Side-chain replacements in a minibinder against CueR

The target is the HTH-type transcriptional regulator CueR, a bacterial copper-sensing protein. The site of interest combines helices and loops, with hydrophobic side chains set among charged ones.

Target sequence: MNISDVAKKTGLTSKAIRFYEEKGLVTPPLRSENGYRSYSQRHLDELTLLRQARQVGFNLEECRELIFLFNDPSRHSADVKRRTLDKVADIERHISELQNMRRHLLALAEACPGDDGADCPIIDNLSGCCHRKAQA

Starting binder sequence: SARERRQRRLRRRAARLMAQFDEFLARGDSPYYYNRLTDQAIATIDEMDDENAERFWREYRAAQ

The two are predicted to dock like this:
Amino acid sequence: MNISDVAKKTGLTSKAIRFYEEKGLVTPPLRSENGYRSYSQRHLDELTLLRQARQVGFNLEECRELIFLFNDPSRHSADVKRRTLDKVADIERHISELQNMRRHLLALAEACPGDDGADCPIIDNLSGCCHRKAQA
Amino acid sequence: SARERRQRRLRRRAARLMAQFDEFLARGDSPYYYNRLTDQAIATIDEMDDENAERFWREYRAAQ
């Protein structure tokens, strides 16, 4: 099947498929005699796993490891479980980092006088993306 | 032309994102920012036409 067929079946764009190929995340496709990329069911399975892993927050290196295990006939389900639990731990750490940032922003907001004065440095940090207030 | 200038800007932006990505990977830093860089790089490459996407990858491989 060609790259357009794979894109349709996986929900990835053709350029996303090429990105993953260029970064070495998927088995390179064979070339037909006409030079076109020819994809197999194995490529479809790799790209489907890759899309799903990316959707739940795996980074490219973690995805590379999952695809390696997917292609390893001697893999153990315990290896996949361990990597999934490692990812859960990463997500929990990221939640903690976000909670620290939230606490910091709340502390800055409490320290801001909330008056007509110009001395509120966190106003620049709280400005919306659509309506920027200029501060030097 | 304006079209050629836009494609050149897209290639430059993708190159900067990939350089940040590769540097971030070498340091082993937080995966959250790494995932945002990945998504931004793919989106930037997605905006290129096919000729410029192939040129970008050729230049990226040569710089590795």
């Amino acid at each position: 099947m060609n790259i357009s067929d794979v894109a349709k079946k996986t929900g990835l764009t053709s350029k996303a498929i090429r990105f993953y190929e260029e970064k070495g995340l998927v088995t390179p496709p064979l070339r037909s005699e006409n030079g076109y990329r020819s994809y197999s069911q194995r490529h479809l399975d790799e790209l489907t796993l890759l899309r799903q892993a990316r959707q739940v927050g795996f980074n490219l290196e973690e995805c590379r490891e999952l695809i390696f295990l997917f292609n390893d006939p001697s893999r153990h389900s315990a290896d996949v479980k361990r990597r999934t639990l490692d990812k859960v731990a990463d997500i929990e750490r990221h939640i903690s980092e976000l909670q620290n940032m939230r606490r910091h922003l709340l502390a800055l907001a409490e320290a801001c006088p909330g008056d007509d004065g110009a001395d509120c440095p966190i106003i620049d940090n709280l400005s919306g993306c659509c309506h920027r207030k200029a501060q030097a | 032309s304006a079209r050629e200038r836009r494609q050149r800007r897209l290639r430059r932006r993708a190159a900067r994102l990939m350089a940040q990505f590769d540097e971030f990977l070498a340091r082993g830093d937080s995966p959250y920012y790494y995932n945002r860089l990945t998504d931004q790089a793919i989106a930037t490459i997605d905006e290129m036409d096919d000729e410029n996407a192939e040129r970008f990858w050729r230049e990226y491989r040569a710089a590795q």

The binder has 64 residues and three helices. Helix 2 lies across target A16, F19 and Y20 and reaches R54, N59 and L60. Helix 1 meets the target around K23, while helix 3 faces target K15, R18 and E22. All structures and outcomes here are computed predictions, untested by experiment.

Each design is made from the current lead, the best sequence up to that point, and is judged against it. The starting binder is the first to hold that role.

1. E54A, in binder helix 3, is predicted to be very harmful. The glutamate forms a salt bridge with target R18, whereas alanine has neither the charge nor the reach to do so. The variant cannot be placed reliably on the target, so its contacts are unknown, but losing the charge pair is a plausible cause.

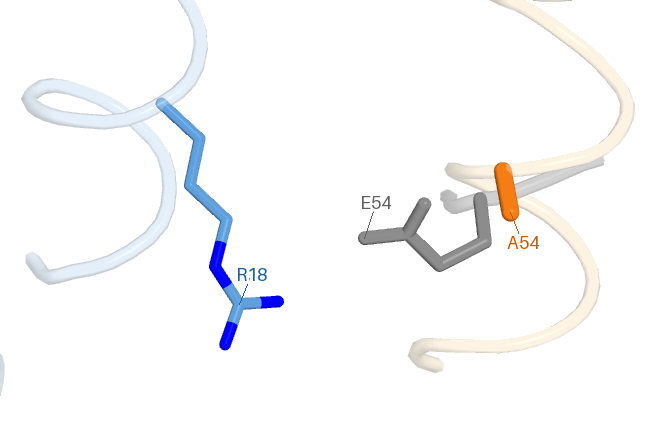
E54A beside target R18, with the old side chain in gray, the new one in orange and the target in blue. These views use one predicted model apiece and draw its polar contacts as dashes; the discussion ignores those that don't recur across predictions.

2. A41W+A53W, in helices 2 and 3, has a strongly negative predicted effect. Binder A41 only grazes target F19, and A53 rests against target K15. With tryptophan at both positions, no dependable complex emerges. There may be too little room for an indole ring, although the pair does not reveal which position objects.

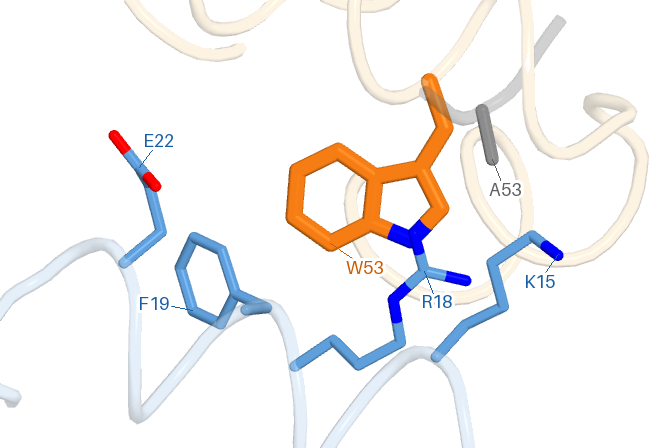
A53W with target K15, R18, F19 and E22.

3. D46H, near the end of helix 2, is expected to hurt badly. The aspartate lies against target T13 and hydrogen-bonds to it, while the histidine variant has no clear binding geometry. Histidine can form hydrogen bonds too, but a mostly neutral ring is probably a poor substitute for a carboxylate here.

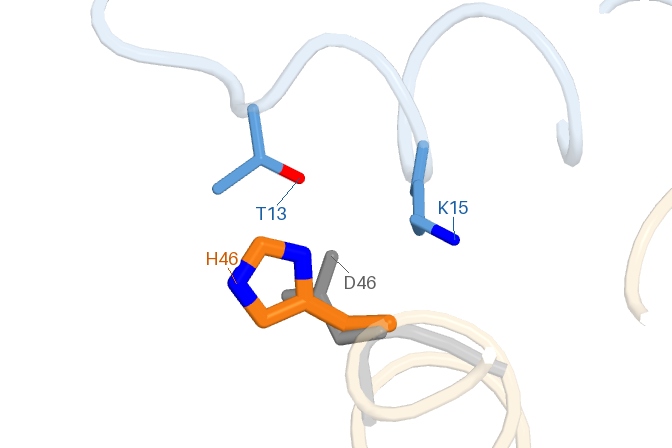
D46H with target T13 and K15.

4. For W57H, in helix 3, the predicted effect is sharply negative. The tryptophan covers target F19 and E22, and with histidine the binder's placement becomes uncertain. A smaller, more polar ring presumably cannot provide the broad nonpolar face that suits a neighboring phenylalanine.

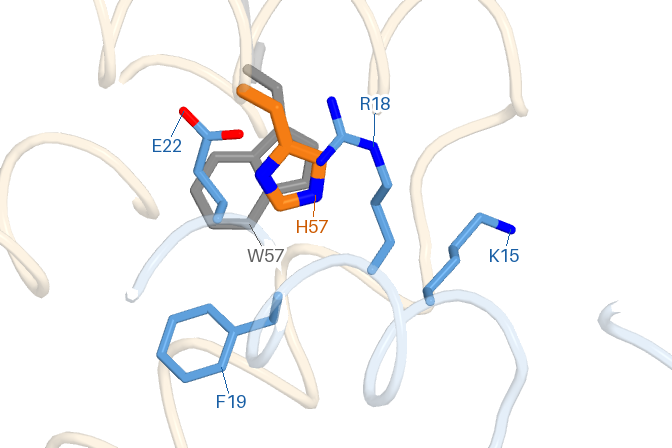
W57H with target K15, R18, F19 and E22.

5. P31S, at the start of helix 2, is predicted to be helpful. The proline brushes target N59 and K87, and the serine makes no persistent target contact in this model, so the contacts do not explain the gain. Serine may let the start of the helix settle more freely. This design becomes the current lead, and S31 is carried forward.

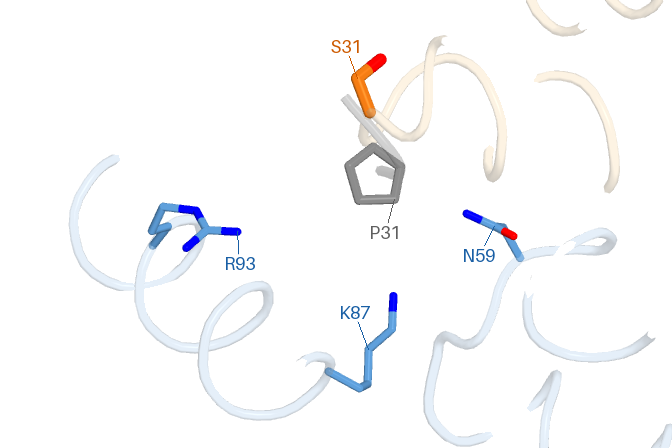
P31S with target N59, K87 and R93.

6. I45Y, in helix 2, is expected to hurt severely. The isoleucine fits against target K15 and F19, offering a nonpolar surface to both a lysine's carbon chain and an aromatic ring. The tyrosine variant yields no trustworthy arrangement, perhaps because its long, rigid side chain crowds this spot.

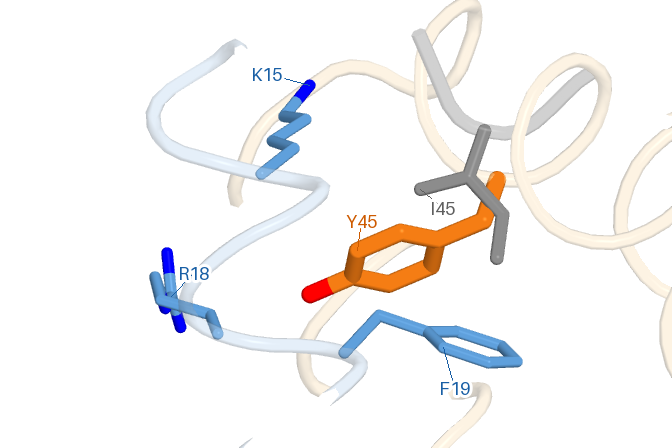
I45Y with target K15, R18 and F19.

7. W57N, in helix 3, is predicted to be highly harmful. The indole that lies over target F19 and E22 gives way to a short polar amide, and the complex can no longer be modelled with confidence. Together with the histidine result, this suggests that the position needs a large hydrophobic surface.

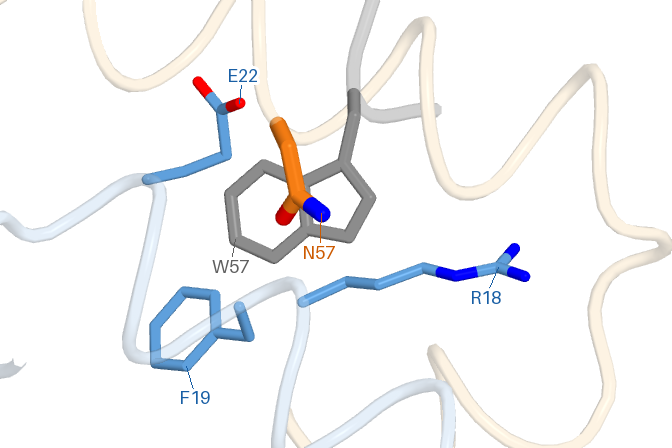
W57N with target R18, F19 and E22.

8. M18Q, in helix 1, has a large negative predicted effect. The methionine nestles against target F19 and K23, whereas the glutamine variant finds no well-defined position on the target. Because these side chains are similar in length, polarity is the likelier problem: burying an amide is costly unless it finds hydrogen-bond partners.

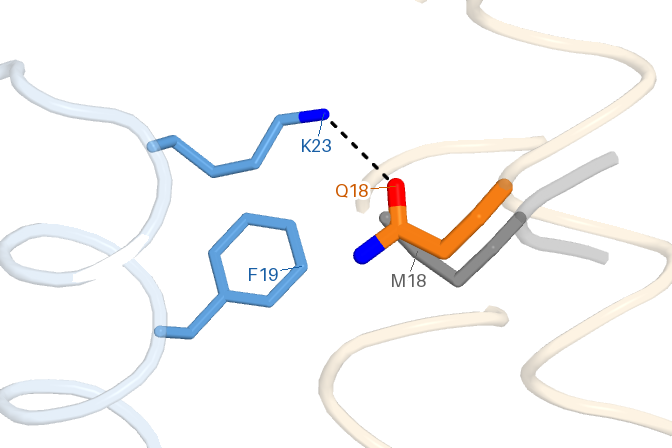
M18Q with target F19 and K23.

9. E54L, in helix 3, is expected to hurt greatly. The salt bridge to target R18 is reduced to a glancing contact from leucine. Leucine offers much more bulk than alanine, and both favor helices, yet both fare poorly. The natural inference is that the negative charge is what matters here.

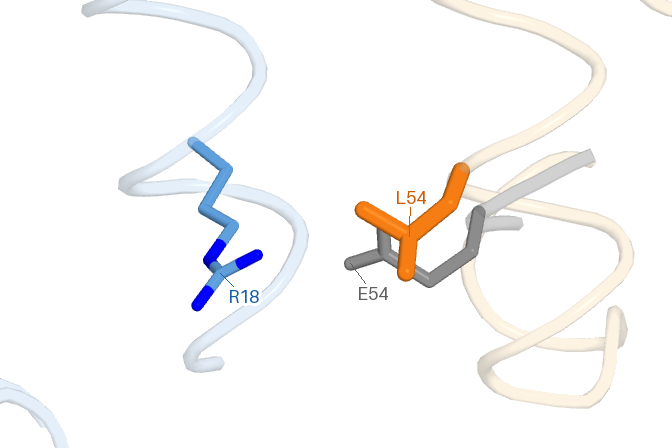
E54L with target R18.

10. The predicted effect of D22R+L25I, both in helix 1, is strongly negative. Binder D22 forms a salt bridge with target K23, and L25 leans on target E61. The variant has no reliable bound structure. Arginine would put a positive charge beside the lysine, and isoleucine branches closer to the backbone than leucine, so either replacement could contribute.

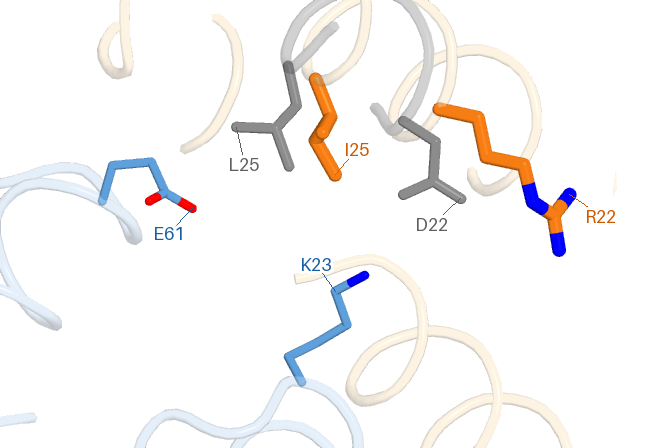
D22R+L25I with target K23 and E61, the variant overlaid on the earlier design's pose.

11. D46E, in helix 2, is expected to help. Like aspartate, glutamate touches target T13 and hydrogen-bonds to it, and elsewhere binder Y34 gains contact with target L60. The extra methylene may let the carboxylate reach its partner more comfortably. This design becomes the current lead, carrying P31S+D46E.

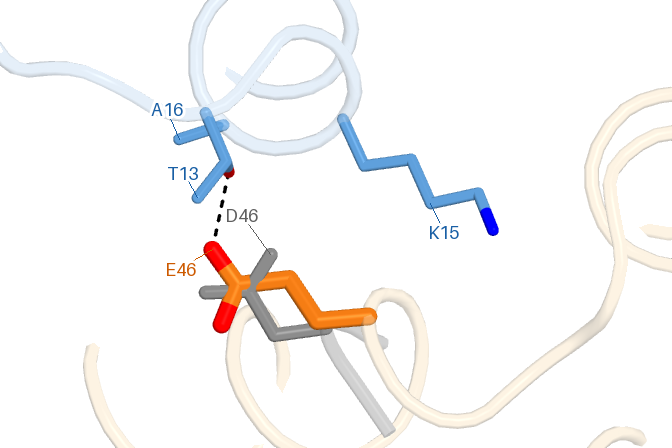
D46E with target T13, K15 and A16.

12. E47Q, at the end of helix 2, is predicted to be harmless, with no real gain. Neither side chain keeps a contact with the target, which fits the neutral outcome. Binder Y34 loses touch with target L60 at no apparent cost, a reason not to credit that contact for the previous result. The current lead keeps E47.

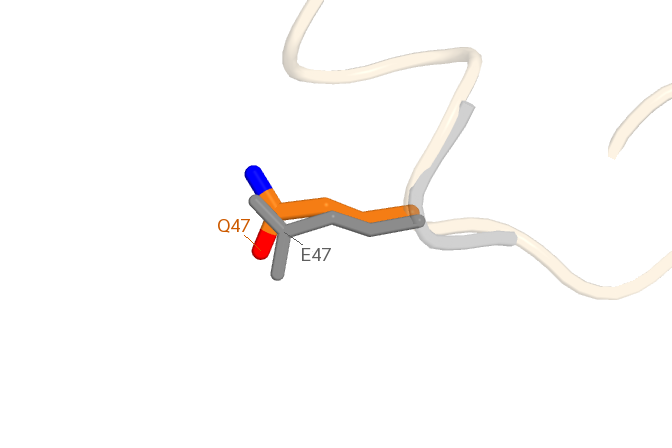
E47Q, with no target residue near enough to be drawn.

13. E46Y, in helix 2, has a markedly negative predicted effect. It removes the carboxylate that hydrogen-bonds to target T13, and the binding geometry becomes uncertain. Both acids are accepted here while histidine and tyrosine are not, which could reflect a need for charge, a poor fit for rings, or both.

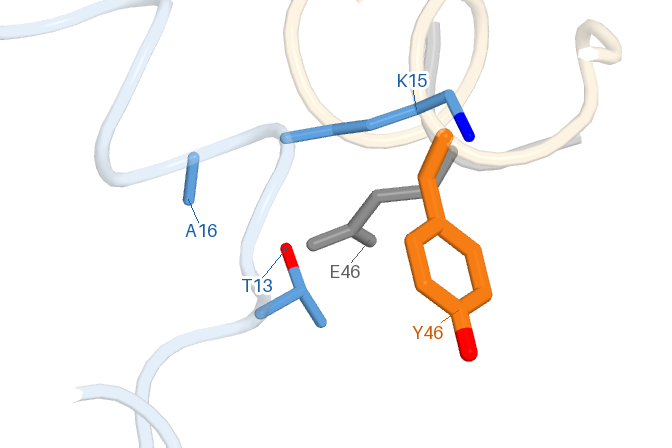
E46Y with target T13, K15 and A16.

14. D22Y+W57Y, in helices 1 and 3, is predicted to be very harmful. Binder Y22 touches and hydrogen-bonds to target K23 in place of the salt bridge. Binder Y57 retains contact with target F19 and E22, adds R18, and hydrogen-bonds to the backbone of K15 and F19. Binder F21 and Y34 lose target K23 and L60, respectively, while binder R61 is no longer near the like-charged target R18. The new contacts apparently do not repay the losses, though the blame cannot be divided between the replacements.

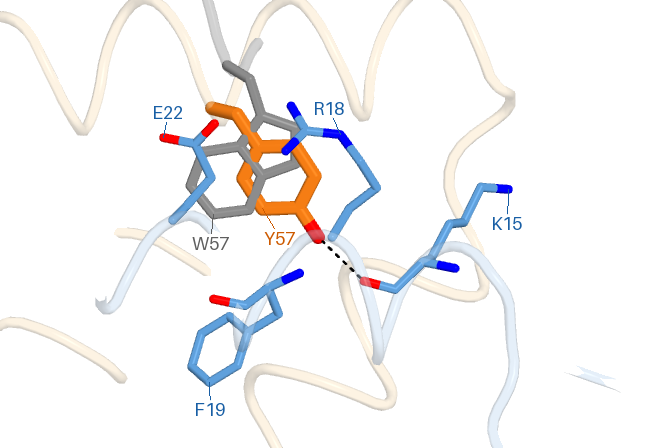
W57Y with target K15, R18, F19 and E22.

15. I42M, in helix 2, is expected to hurt. Methionine meets the same target residues as isoleucine, namely A16, F19 and Y20. However, binder F21, Y34 and A53 lose contact with target K23, L60 and K15, respectively. The compact, branched isoleucine may seat the whole binder better than a longer, flexible chain does.

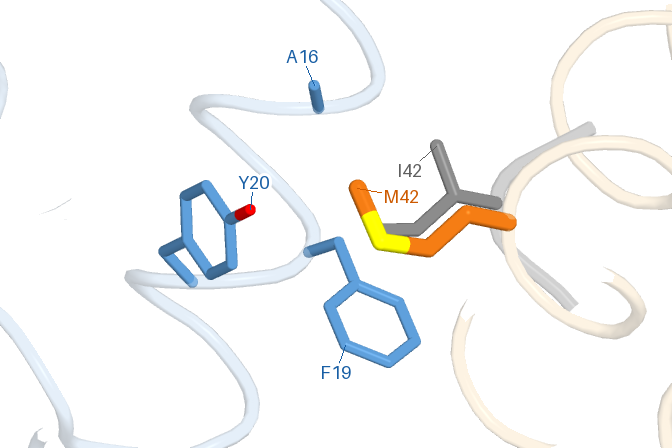
I42M with target A16, F19 and Y20.

16. For F21M+Y32F, in helices 1 and 2, the predicted effect is positive. Binder F21 lies against target K23 and L60, whereas M21 only skims F19 and L60. Binder Y32 touches target H94, and F32 extends this contact to D90 and I91. Dropping the hydroxyl may let the ring settle against that target helix, but neither replacement is tested alone. Both join P31S+D46E in the current lead.

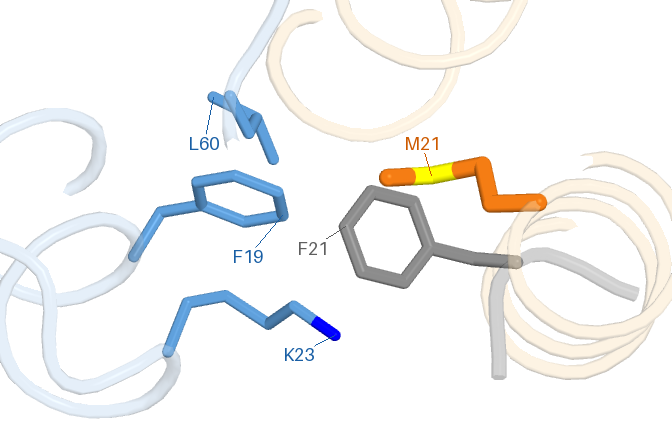
F21M with target F19, K23 and L60.

17. Y34W+D49Y, in helix 2 and the loop after it, is expected to hurt a great deal. Binder Y34 sits against target N59 and L60, and D49 lightly touches target K15. No credible complex is obtained for the variant. A wider ring may not fit at position 34, or the acid near the lysine may be missed; the design cannot distinguish these possibilities.

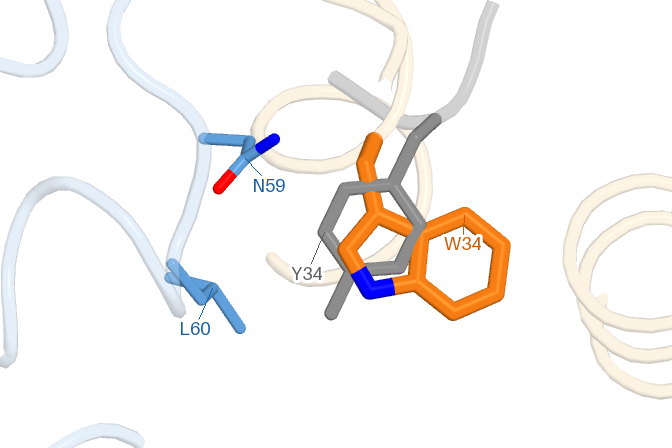
Y34W with target N59 and L60, the variant overlaid on the earlier design's pose.

18. D22W+N35E, in helices 1 and 2, is predicted to be severely harmful. Binder W22 gives up the salt bridge to target K23 without finding another steady partner, and binder Y60 loses its hydrogen bond to that lysine. Binder N35 hydrogen-bonds to the backbone of target G57 and touches N59, while E35 merely rests against G57. Binder W57 gains contact with target R18, but the lost polar interactions probably outweigh it.

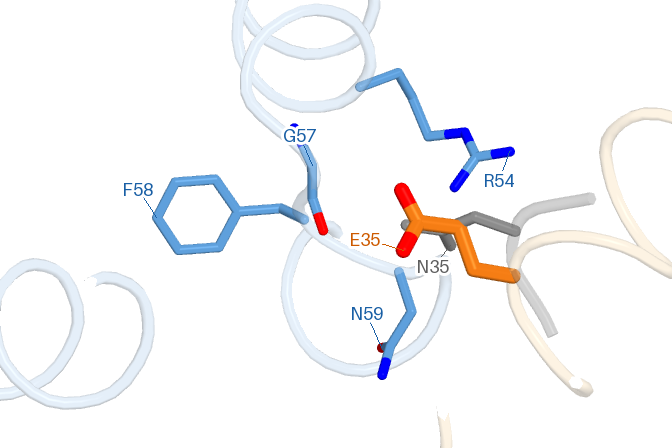
N35E with target R54, G57, F58 and N59.

19. N35S+I45W, both in helix 2, has a strongly negative predicted effect. Binder S35 hydrogen-bonds to target R54 through its backbone and side chain, giving up the contacts with G57 and N59. Binder W45 keeps target K15 but trades F19 for R18. Target F19 also loses binder T38 and gains A41, and binder R61 no longer lies near target R18. Disturbed packing around F19 would agree with the I45Y result, though the serine may share the blame.

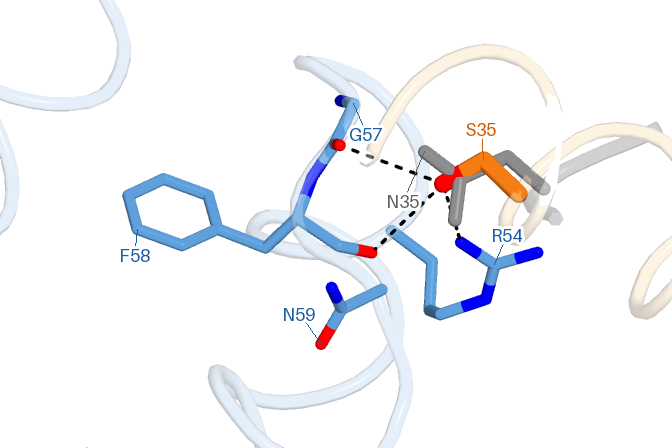
N35S with target R54, G57, F58 and N59.

The best design overall is design 16, which carries F21M+P31S+Y32F+D46E. It is predicted to be far better than the starting binder, and its interface is modelled with confidence. In this complex binder S31 hydrogen-bonds to target N59, a contact not evident when the serine is first introduced.

Final binder sequence: SARERRQRRLRRRAARLMAQMDEFLARGDSSFYYNRLTDQAIATIEEMDDENAERFWREYRAAQ

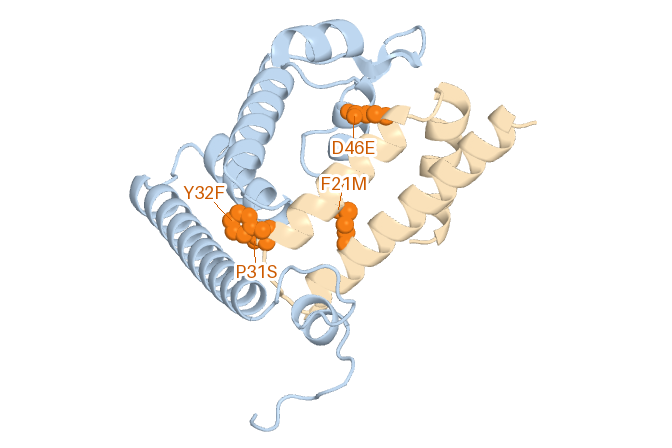
The whole final complex, with the target in pale blue, the binder in pale orange and the side chains of F21M+P31S+Y32F+D46E as orange spheres.

For this target, the predictions favor a closely fitted hydrophobic center around target F19, built from binder M18, T38, I42, I45 and W57. Among the side chains tried, they prefer nonpolar methionine at 18, branched isoleucine at 42 and 45, and the broad ring of tryptophan at 57. Farther along the site, binder F32 meets target D90, I91 and H94, and is favored in combination with M21.

Around that center, the predictions favor acids facing the target's basic residues. The clearest case is binder E54 with target R18. The pairing of binder D22 with target K23 is probed only alongside other replacements, and the salt bridges from binder D39 to target R54 and from binder D50 to target K15 are modelled but never varied. Binder position 46 does best with glutamate beside target T13, and position 31 prefers serine to proline. Asparagine at 35 appears to suit the backbone of target G57, again on evidence from paired replacements.

The predictions disfavor polar substitutes in the hydrophobic center, aromatic rings at binder positions 45 and 46, tryptophans at 41 and 53 together, and loss of the acid at 54. The gains they support come from modest changes at the edges of the interface that leave its central packing and salt bridges in place.